# Designing a nanobody against MutM

The target is formamidopyrimidine-DNA glycosylase MutM from Alphaproteobacteria: MPELPEVETVRRGLIPAMEGRRIISAQLRRKDLRFAFPDRMAERLTGTRVERLDRRAKYLLARLGSGETLLMHLGMSGRFSITADDLARQPGDFVYAPAANPAHDHVVLQLEGGATVTYNDPRRFGFMTLFETAQEASHPFLAPLGTSTEKFRTSCSKFSPTGMPS

The starting nanobody, numbered sequentially along its chain, is: EVQLQASGGGFVQPGGSLRLSCAASGATSNTIYMGWFRQAPGKEREFVSAILLDGGTSHYYADSVKGRFTISRDNSKNTVYLQMNSLRAEDTATYYCAWRVDIGGGRLELYWGQGTQVTVSS

Co-folded model of the target and the binder:
Amino acid sequence: MPELPEVETVRRGLIPAMEGRRIISAQLRRKDLRFAFPDRMAERLTGTRVERLDRRAKYLLARLGSGETLLMHLGMSGRFSITADDLARQPGDFVYAPAANPAHDHVVLQLEGGATVTYNDPRRFGFMTLFETAQEASHPFLAPLGTSTEKFRTSCSKFSPTGMPS
Amino acid sequence: EVQLQASGGGFVQPGGSLRLSCAASGATSNTIYMGWFRQAPGKEREFVSAILLDGGTSHYYADSVKGRFTISRDNSKNTVYLQMNSLRAEDTATYYCAWRVDIGGGRLELYWGQGTQVTVSS
């Protein structure tokens, strides 16, 4: 499983491509990962601005201009890559991971400014969900973490019933 | 509220051309995104092209249509166009327009038009 430092590295790597940018298109190449993708996820993402990329524990949180938050969990093998018109780069990629097989590219986002962000997950143990940001305090994955869970999670990196909603 | 009317679909032979139009009415002054999507039978709706109007005008295309399709708009009117050239059988789909409009209070509403059918067949 990705540890907190690894998820933070991914968050920082995605920021230049995603923060402040509108999602021009979202393509889902499957109906599910560990769980089904949220209903109408591609439509709900299209045309919204990524206002901020936050992290709570091992969850990446994209705060959207629509008033929703996209929660992403990378599982054991989830990774992102960023492709600009003439360059390619993988934020948060770790040396021990093998080269990504495109057959496992499951979500592709085209961002304002020309970047394409691709989520690859060979084992499909990651997941994504969408929720109204105002309802975050009661969300099943986030409610157990409290208001400032990073302090608790930093002191106990293995504590979490993460990936539990099934 | 916003209403979208898509038109210009039809039957055309491979290699032919069509021009789609999407006319908007209602409260459209704060439109930031005008897009075209398509859906073939048994497939998911997919992105085709879009204009982003935030701070300027930017044009985007799916890889499958780059170089063949051109999106444009009427500056003084609430109409977006999709010029489709060099059409192929795989372009056969119902084409939908979609607009994102800032309706105030930080909310971006998404509106969809009725589809217009494009059929490319010999």

All the structures and binding outcomes here come from computer prediction, and none has been measured.

1. Does Arg107Lys make the nanobody a better predicted binder? No, a worse one. The substitution keeps a positive charge in CDR3 but replaces the broad guanidinium group with a compact amine. Neither version settles into a reliable position on the target, so there are no contacts to explain the difference. The starting design remains the current lead.

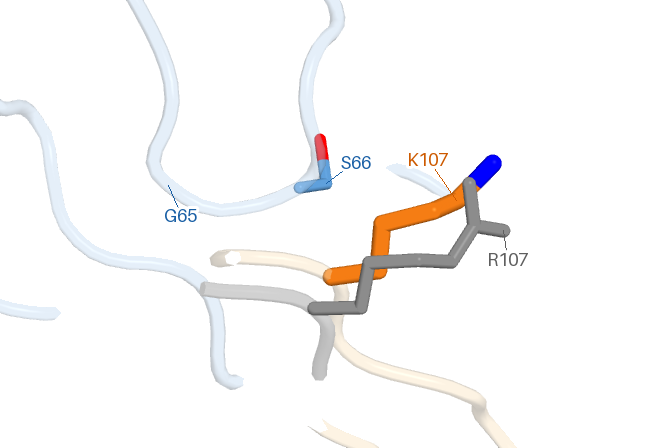
Arg107Lys near target Gly65 and Ser66, with the old side chain in gray, the new one in orange and the target's residues in blue. Here and below, any dashes link polar atoms that lie close in one sampled model; some don't hold up in repeat predictions, and the text doesn't count them.

2. How is predicted binding affected by Asp54Glu? Positively. With aspartate at this CDR2 position, the nanobody has no well-defined placement. With glutamate it has one, and Glu54 forms salt bridges with target Arg22 and Arg49. The charge is the same, so the extra methylene probably helps by bringing the carboxylate within reach of the arginines. This design becomes the current lead.

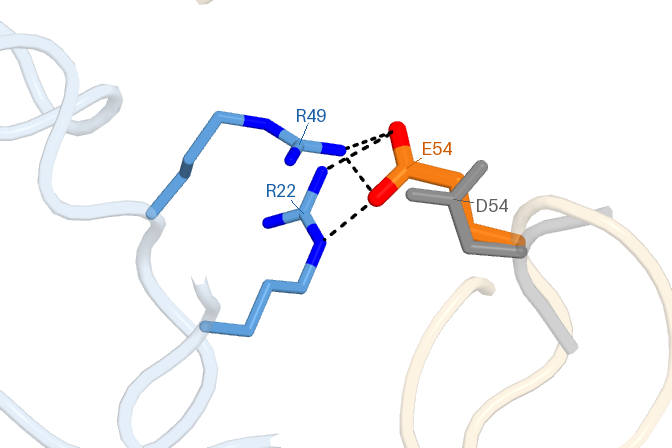
Asp54Glu with target Arg22 and Arg49.

3. Does the Leu108Ser variant gain or lose predicted affinity? It loses affinity. In the current lead, Leu108 of CDR3 rests against target Thr48, and with the small, polar serine the model can no longer place the nanobody with confidence. At this stage the complex may depend on that leucine contact, and the leucine stays.

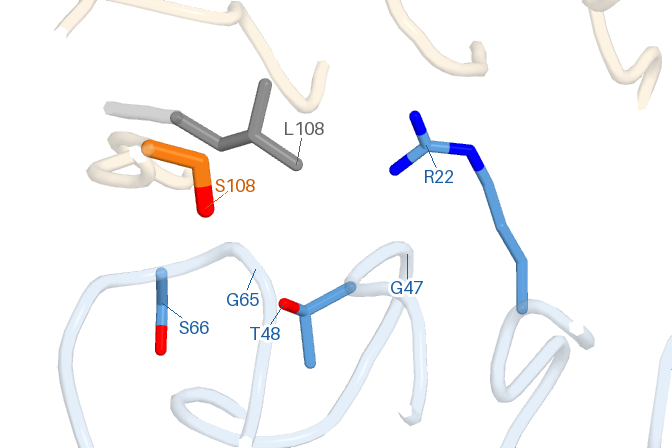
Leu108Ser, laid onto the earlier design's pose, near target Thr48, Gly65 and Ser66.

4. Is the Leu52Arg variant predicted to hold onto the target as well as before? No, it holds on far less well. Leu52 in CDR2 lies against target Arg22 and Glu112, and with arginine the binding arrangement becomes uncertain. A long, charged side chain is probably a poor replacement for nonpolar packing here, especially beside the positive Arg22.

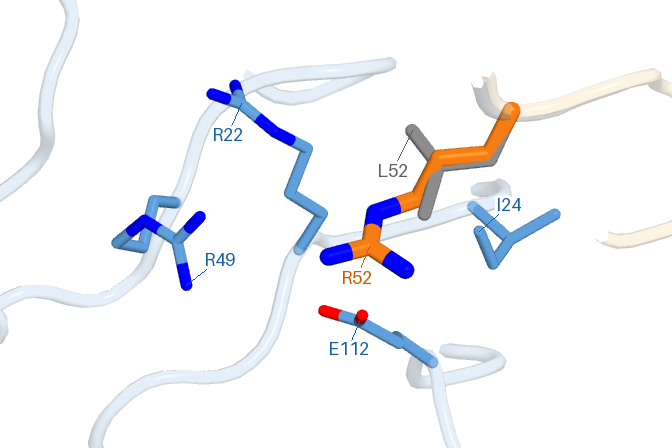
Leu52Arg, laid onto the earlier design's pose, among target Arg22, Ile24, Arg49 and Glu112.

5. Does Ile32Pro strengthen the nanobody's predicted hold? Yes, by a large margin. Isoleucine and proline both sit against target Arg22 from this CDR1 position, so the visible changes are elsewhere. The binder's Tyr33 now meets Arg22 and its Leu52 reaches target Ile24, while a salt bridge from binder Lys66 to target Asp85 disappears. Replacing the branched isoleucine may let the neighboring residues seat more closely. The current lead now carries Asp54Glu + Ile32Pro.

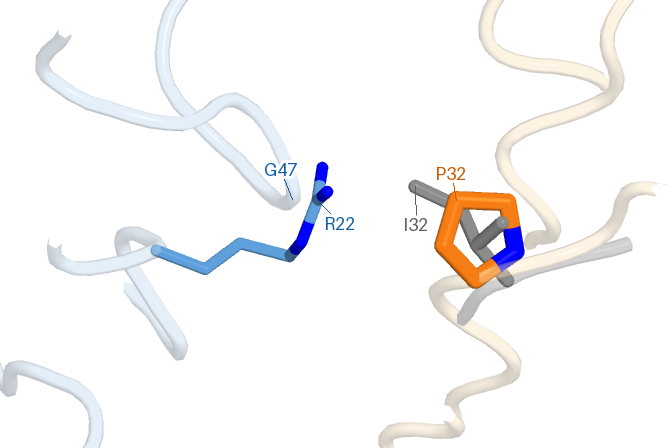
Ile32Pro with target Arg22 and Gly47.

6. Does Leu52Thr make for a better binder in the prediction? No, a far worse one. Leucine fits against target Arg22, Ile24 and Glu112, whereas threonine offers only a hydrogen bond to Glu112. The shorter side chain apparently cannot fill the space, and the polar contact does not make up for it.

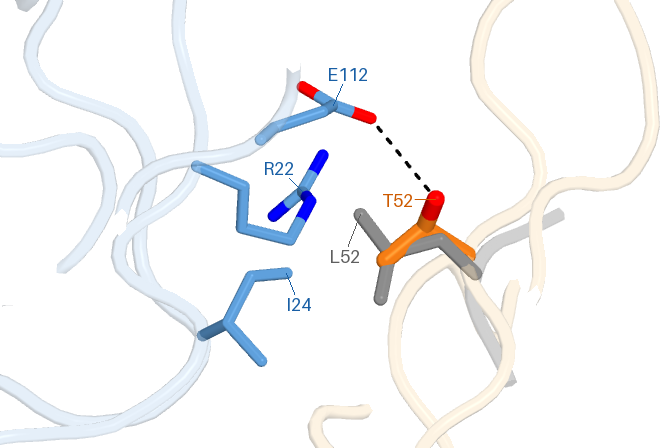
Leu52Thr with target Arg22, Ile24 and Glu112.

7. What does Leu52Lys do to predicted binding? It weakens it sharply. Lysine still lies against target Arg22 and Glu112 and adds a salt bridge to the latter, and binder Leu108 gains a backbone hydrogen bond with target Gly65. But the contact with target Ile24 is gone. Taken with arginine and threonine, this suggests that position 52 needs nonpolar bulk more than a partner for Glu112.

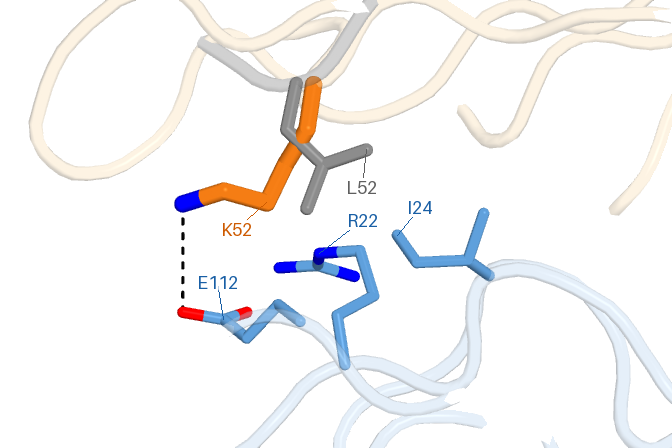
Leu52Lys with target Arg22, Ile24 and Glu112.

8. Is the Tyr33Leu variant expected to gain or lose affinity? It loses a great deal. Tyr33 in CDR1 nestles against target Arg22, Ile24, Thr46 and Gly47 and hydrogen-bonds to the backbone of Ile24. Leucine has neither the flat ring nor the hydroxyl, and the variant has no dependable placement. Being hydrophobic does not seem to be enough here.

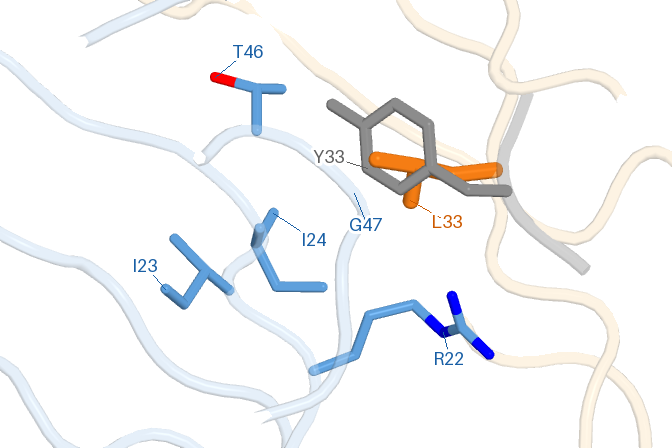
Tyr33Leu near target Arg22, Ile24, Thr46 and Gly47.

9. Does the Tyr33Asn variant hold on as well as the current lead in the model? No, far less well. Asparagine can form hydrogen bonds, but it is probably too short to reach the target's Ile24 backbone or cover the surface under the tyrosine ring. Again no clear binding position emerges, and Tyr33 stays.

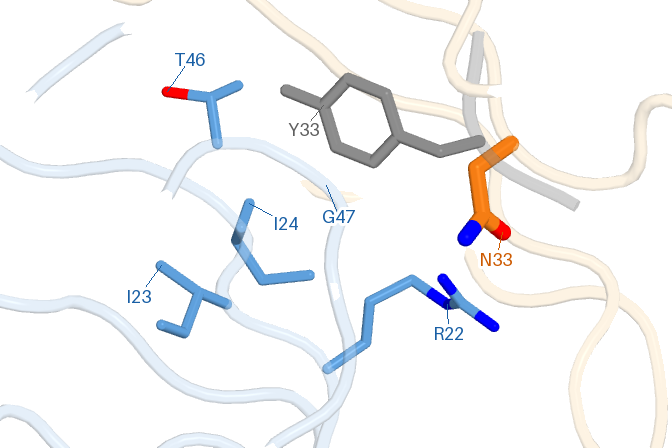
Tyr33Asn, laid onto the earlier design's pose, near target Arg22, Ile24, Thr46 and Gly47.

10. Does Leu108Ser, made now with Pro32 in place, strengthen predicted binding? Yes, it does. Leu108 here only grazes target Arg22, while Ser108 forms a backbone-to-backbone hydrogen bond with target Ser66, and binder Leu110 gains contact with target Thr46. In exchange, Tyr33 leaves target Arg22, binder Arg45 loses its salt bridge to target Glu43, and Arg107 loses its hydrogen bond to the Ser66 backbone. The substitution that hurt in design 3 probably helps now because the leucine no longer has useful packing to give up, and a smaller residue lets the loop resettle. Ser108 joins the current lead.

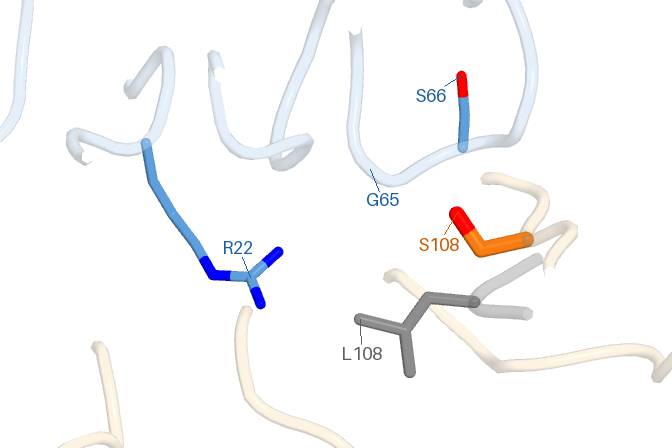
Leu108Ser with target Arg22, Gly65 and Ser66.

11. Is the nanobody predicted to be a better binder with Gly106Asp? No, a much worse one. Gly106 in CDR3 brushes target Gly65, Ser66 and Gly67, and aspartate keeps only a faint touch on Gly65. Such light contacts hardly explain so large a loss. The loop may need a backbone shape that glycine adopts more easily.

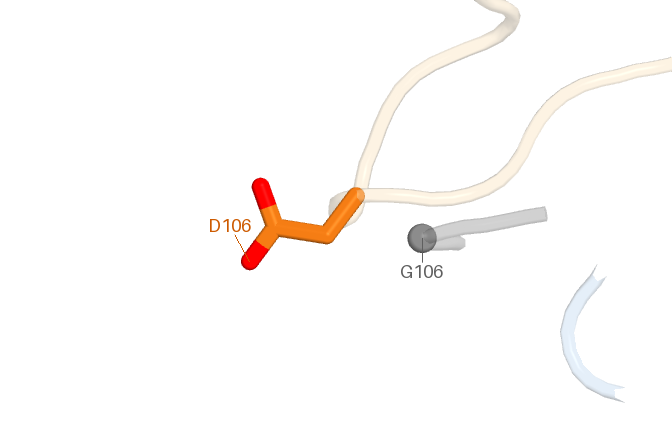
Gly106Asp, with the old binder laid onto the new pose and no target residue close enough to be drawn.

12. How does Leu110Ile affect predicted binding? It doesn't, really. Leucine at this CDR3 position contacts target Glu43 and Thr46, and isoleucine keeps only Thr46. Binder Arg100 gains contact with target Thr48 but loses its hydrogen bond to the Glu43 backbone, and the Ser108 bond to target Ser66 also goes. Either nonpolar side chain seems to serve, and the current lead keeps leucine.

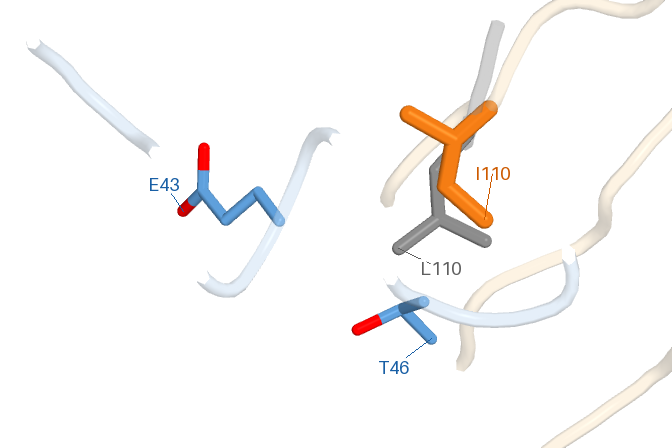
Leu110Ile with target Glu43 and Thr46.

13. Does predicted affinity rise or fall with Tyr33Phe? It falls, though less than with leucine or asparagine. The ring still lies against target Ile24, Thr46 and Gly47, but without the hydroxyl there is no hydrogen bond to the Ile24 backbone. Elsewhere, Arg100 picks up target Thr48 and Ser108 loses its bond to target Ser66. The ring appears to keep the nanobody in place, with the hydroxyl adding to the hold.

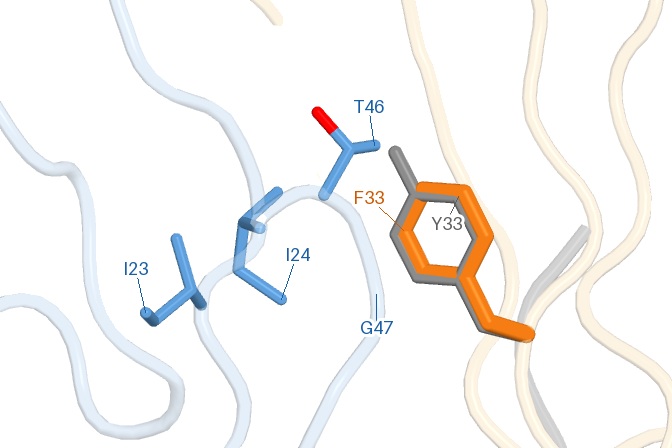
Tyr33Phe with target Ile24, Thr46 and Gly47.

14. Is the Tyr33Ser variant expected to keep its grip on the target? No, it holds on far less well. Serine retains a hydroxyl but carries it close to the binder's backbone, and the model finds no convincing placement. The hydroxyl is probably useful only with a ring to cover the surface and deliver it to target Ile24.

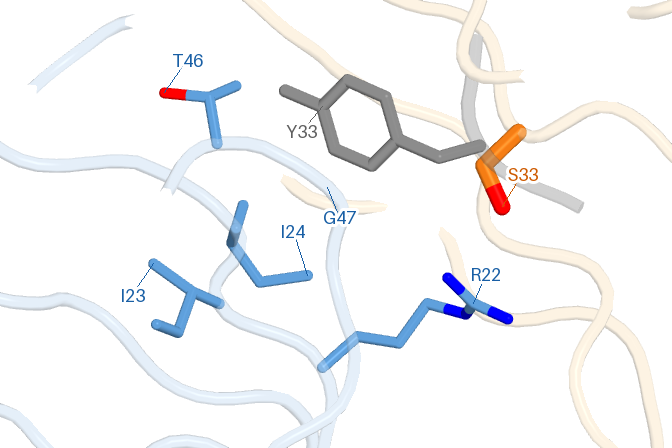
Tyr33Ser, laid onto the earlier design's pose, near target Arg22, Ile24, Thr46 and Gly47.

15. Does Leu110Arg strengthen the modelled hold? No, binding gets much weaker. Arginine lies against target Glu43, forms a salt bridge with it and hydrogen-bonds to its backbone, and binder Arg45 also pairs with Glu43. However, Arg110 gives up target Thr46 and comes close to the positive target Arg40. Arg100 and Ser108 lose the same hydrogen bonds that they lost at no apparent cost with isoleucine, so the likelier causes are repulsion and the missing Thr46 contact.

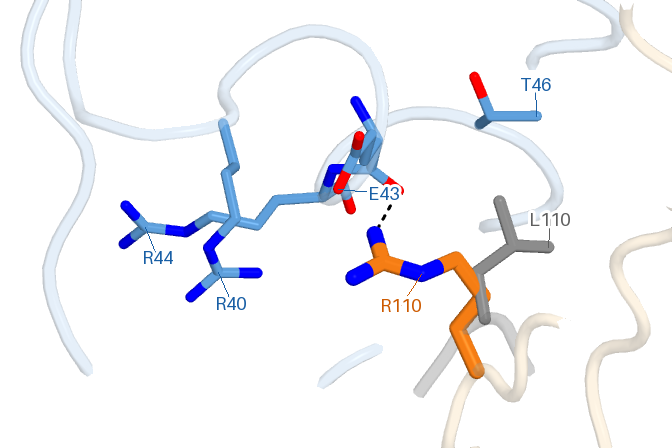
Leu110Arg with target Arg40, Glu43, Arg44 and Thr46.

16. Does Tyr33Asn improve the predicted binder now that it carries Ser108? No, it is again far worse. The ring's contacts with target Ile24, Thr46 and Gly47 and the hydrogen bond to Ile24 give way to an uncertain placement. The change in CDR3 does not appear to lessen the need for tyrosine.

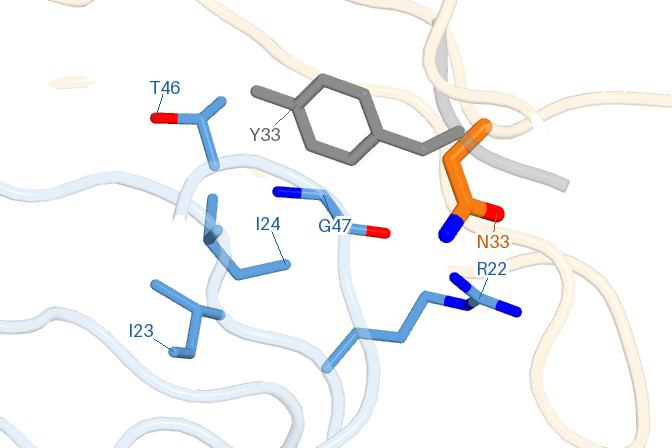
Tyr33Asn, laid onto the earlier design's pose, near target Ile24, Thr46 and Gly47.

17. How is computed binding affected by Pro32Tyr? Hardly at all. Proline rests against target Arg22, whereas tyrosine only skims it, and binder Arg100 gains contact with target Thr48. Since such a different residue does about as well, the gain in design 5 may owe more to removing isoleucine than to proline's rigidity. The current lead keeps Pro32.

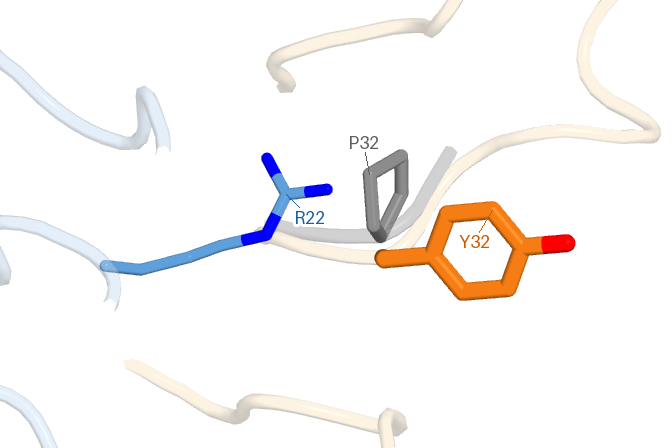
Pro32Tyr with target Arg22.

18. Does the Arg107Ile variant gain or lose affinity in the prediction? It loses affinity. Arg107 forms a salt bridge with target Glu132, which isoleucine trades for contact with target Ser66. Binder Arg45 gains a salt bridge to target Glu43 and Arg100 meets target Thr48, while Ser108 loses its bond to Ser66. The lost charge pair plausibly matters, although lysine also fared worse in design 1, so arginine's reach or shape may count too.

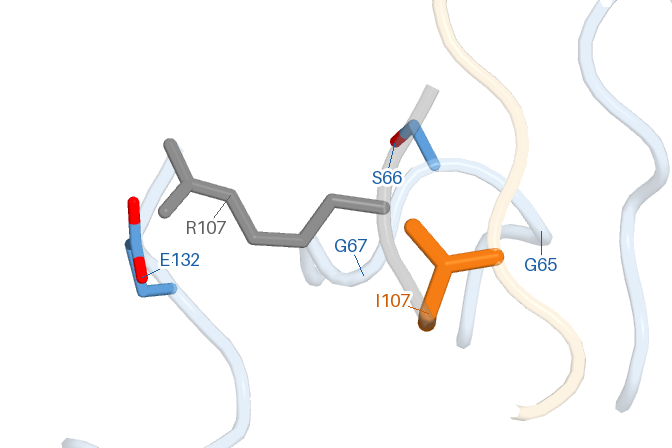
Arg107Ile with target Gly65, Ser66, Gly67 and Glu132.

The best design overall is design 10, which carries Ile32Pro + Asp54Glu + Leu108Ser. It has a confidently modelled interface and is predicted to bind far better than the starting nanobody.

Its sequence is: EVQLQASGGGFVQPGGSLRLSCAASGATSNTPYMGWFRQAPGKEREFVSAILLEGGTSHYYADSVKGRFTISRDNSKNTVYLQMNSLRAEDTATYYCAWRVDIGGGRSELYWGQGTQVTVSS

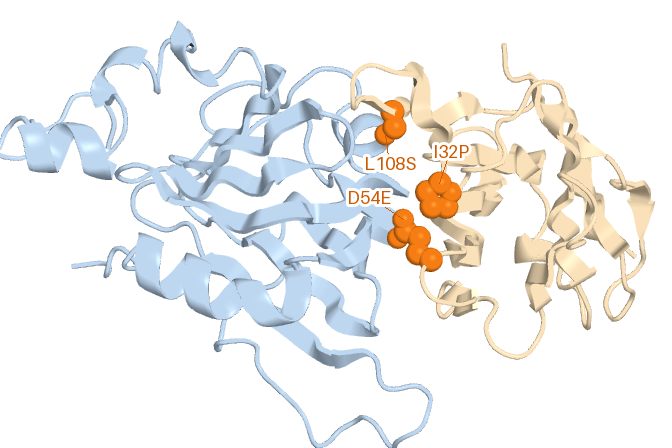
The whole final complex, with the target in pale blue, the binder in pale orange and the side chains that differ from the start as orange spheres.

So what does this target want from a binder? The predictions favor close packing around target Ile24, with charged partners nearby. Binder position 33 does best as tyrosine, whose ring covers target Ile24, Thr46 and Gly47 while it hydrogen-bonds to the Ile24 backbone. Position 52 favors leucine against target Arg22, Ile24 and Glu112. Position 54 favors glutamate over aspartate for reaching target Arg22 and Arg49, even with the negative Glu112 close by. Position 32 accepts proline or tyrosine.

In CDR3, the predictions favor glycine at 106, arginine at 107 opposite target Glu132, and leucine or isoleucine at 110 against target Thr46. Serine at 108 is favored only once the leucine there has little to pack against. Other binder contacts were never varied, so their importance is untested: Arg100 bonds to the target backbone at Glu43, Arg44 and Thr46, the framework's Phe47 and Tyr60 flank target Ile24, and its Trp112 meets target Glu43.

The predictions argue against losing the ring at 33, placing aspartate at 106, putting polar or positive residues at 52, or using arginine at 110. At those last two positions, even a new salt bridge does not make up for replacing a well-fitted nonpolar side chain.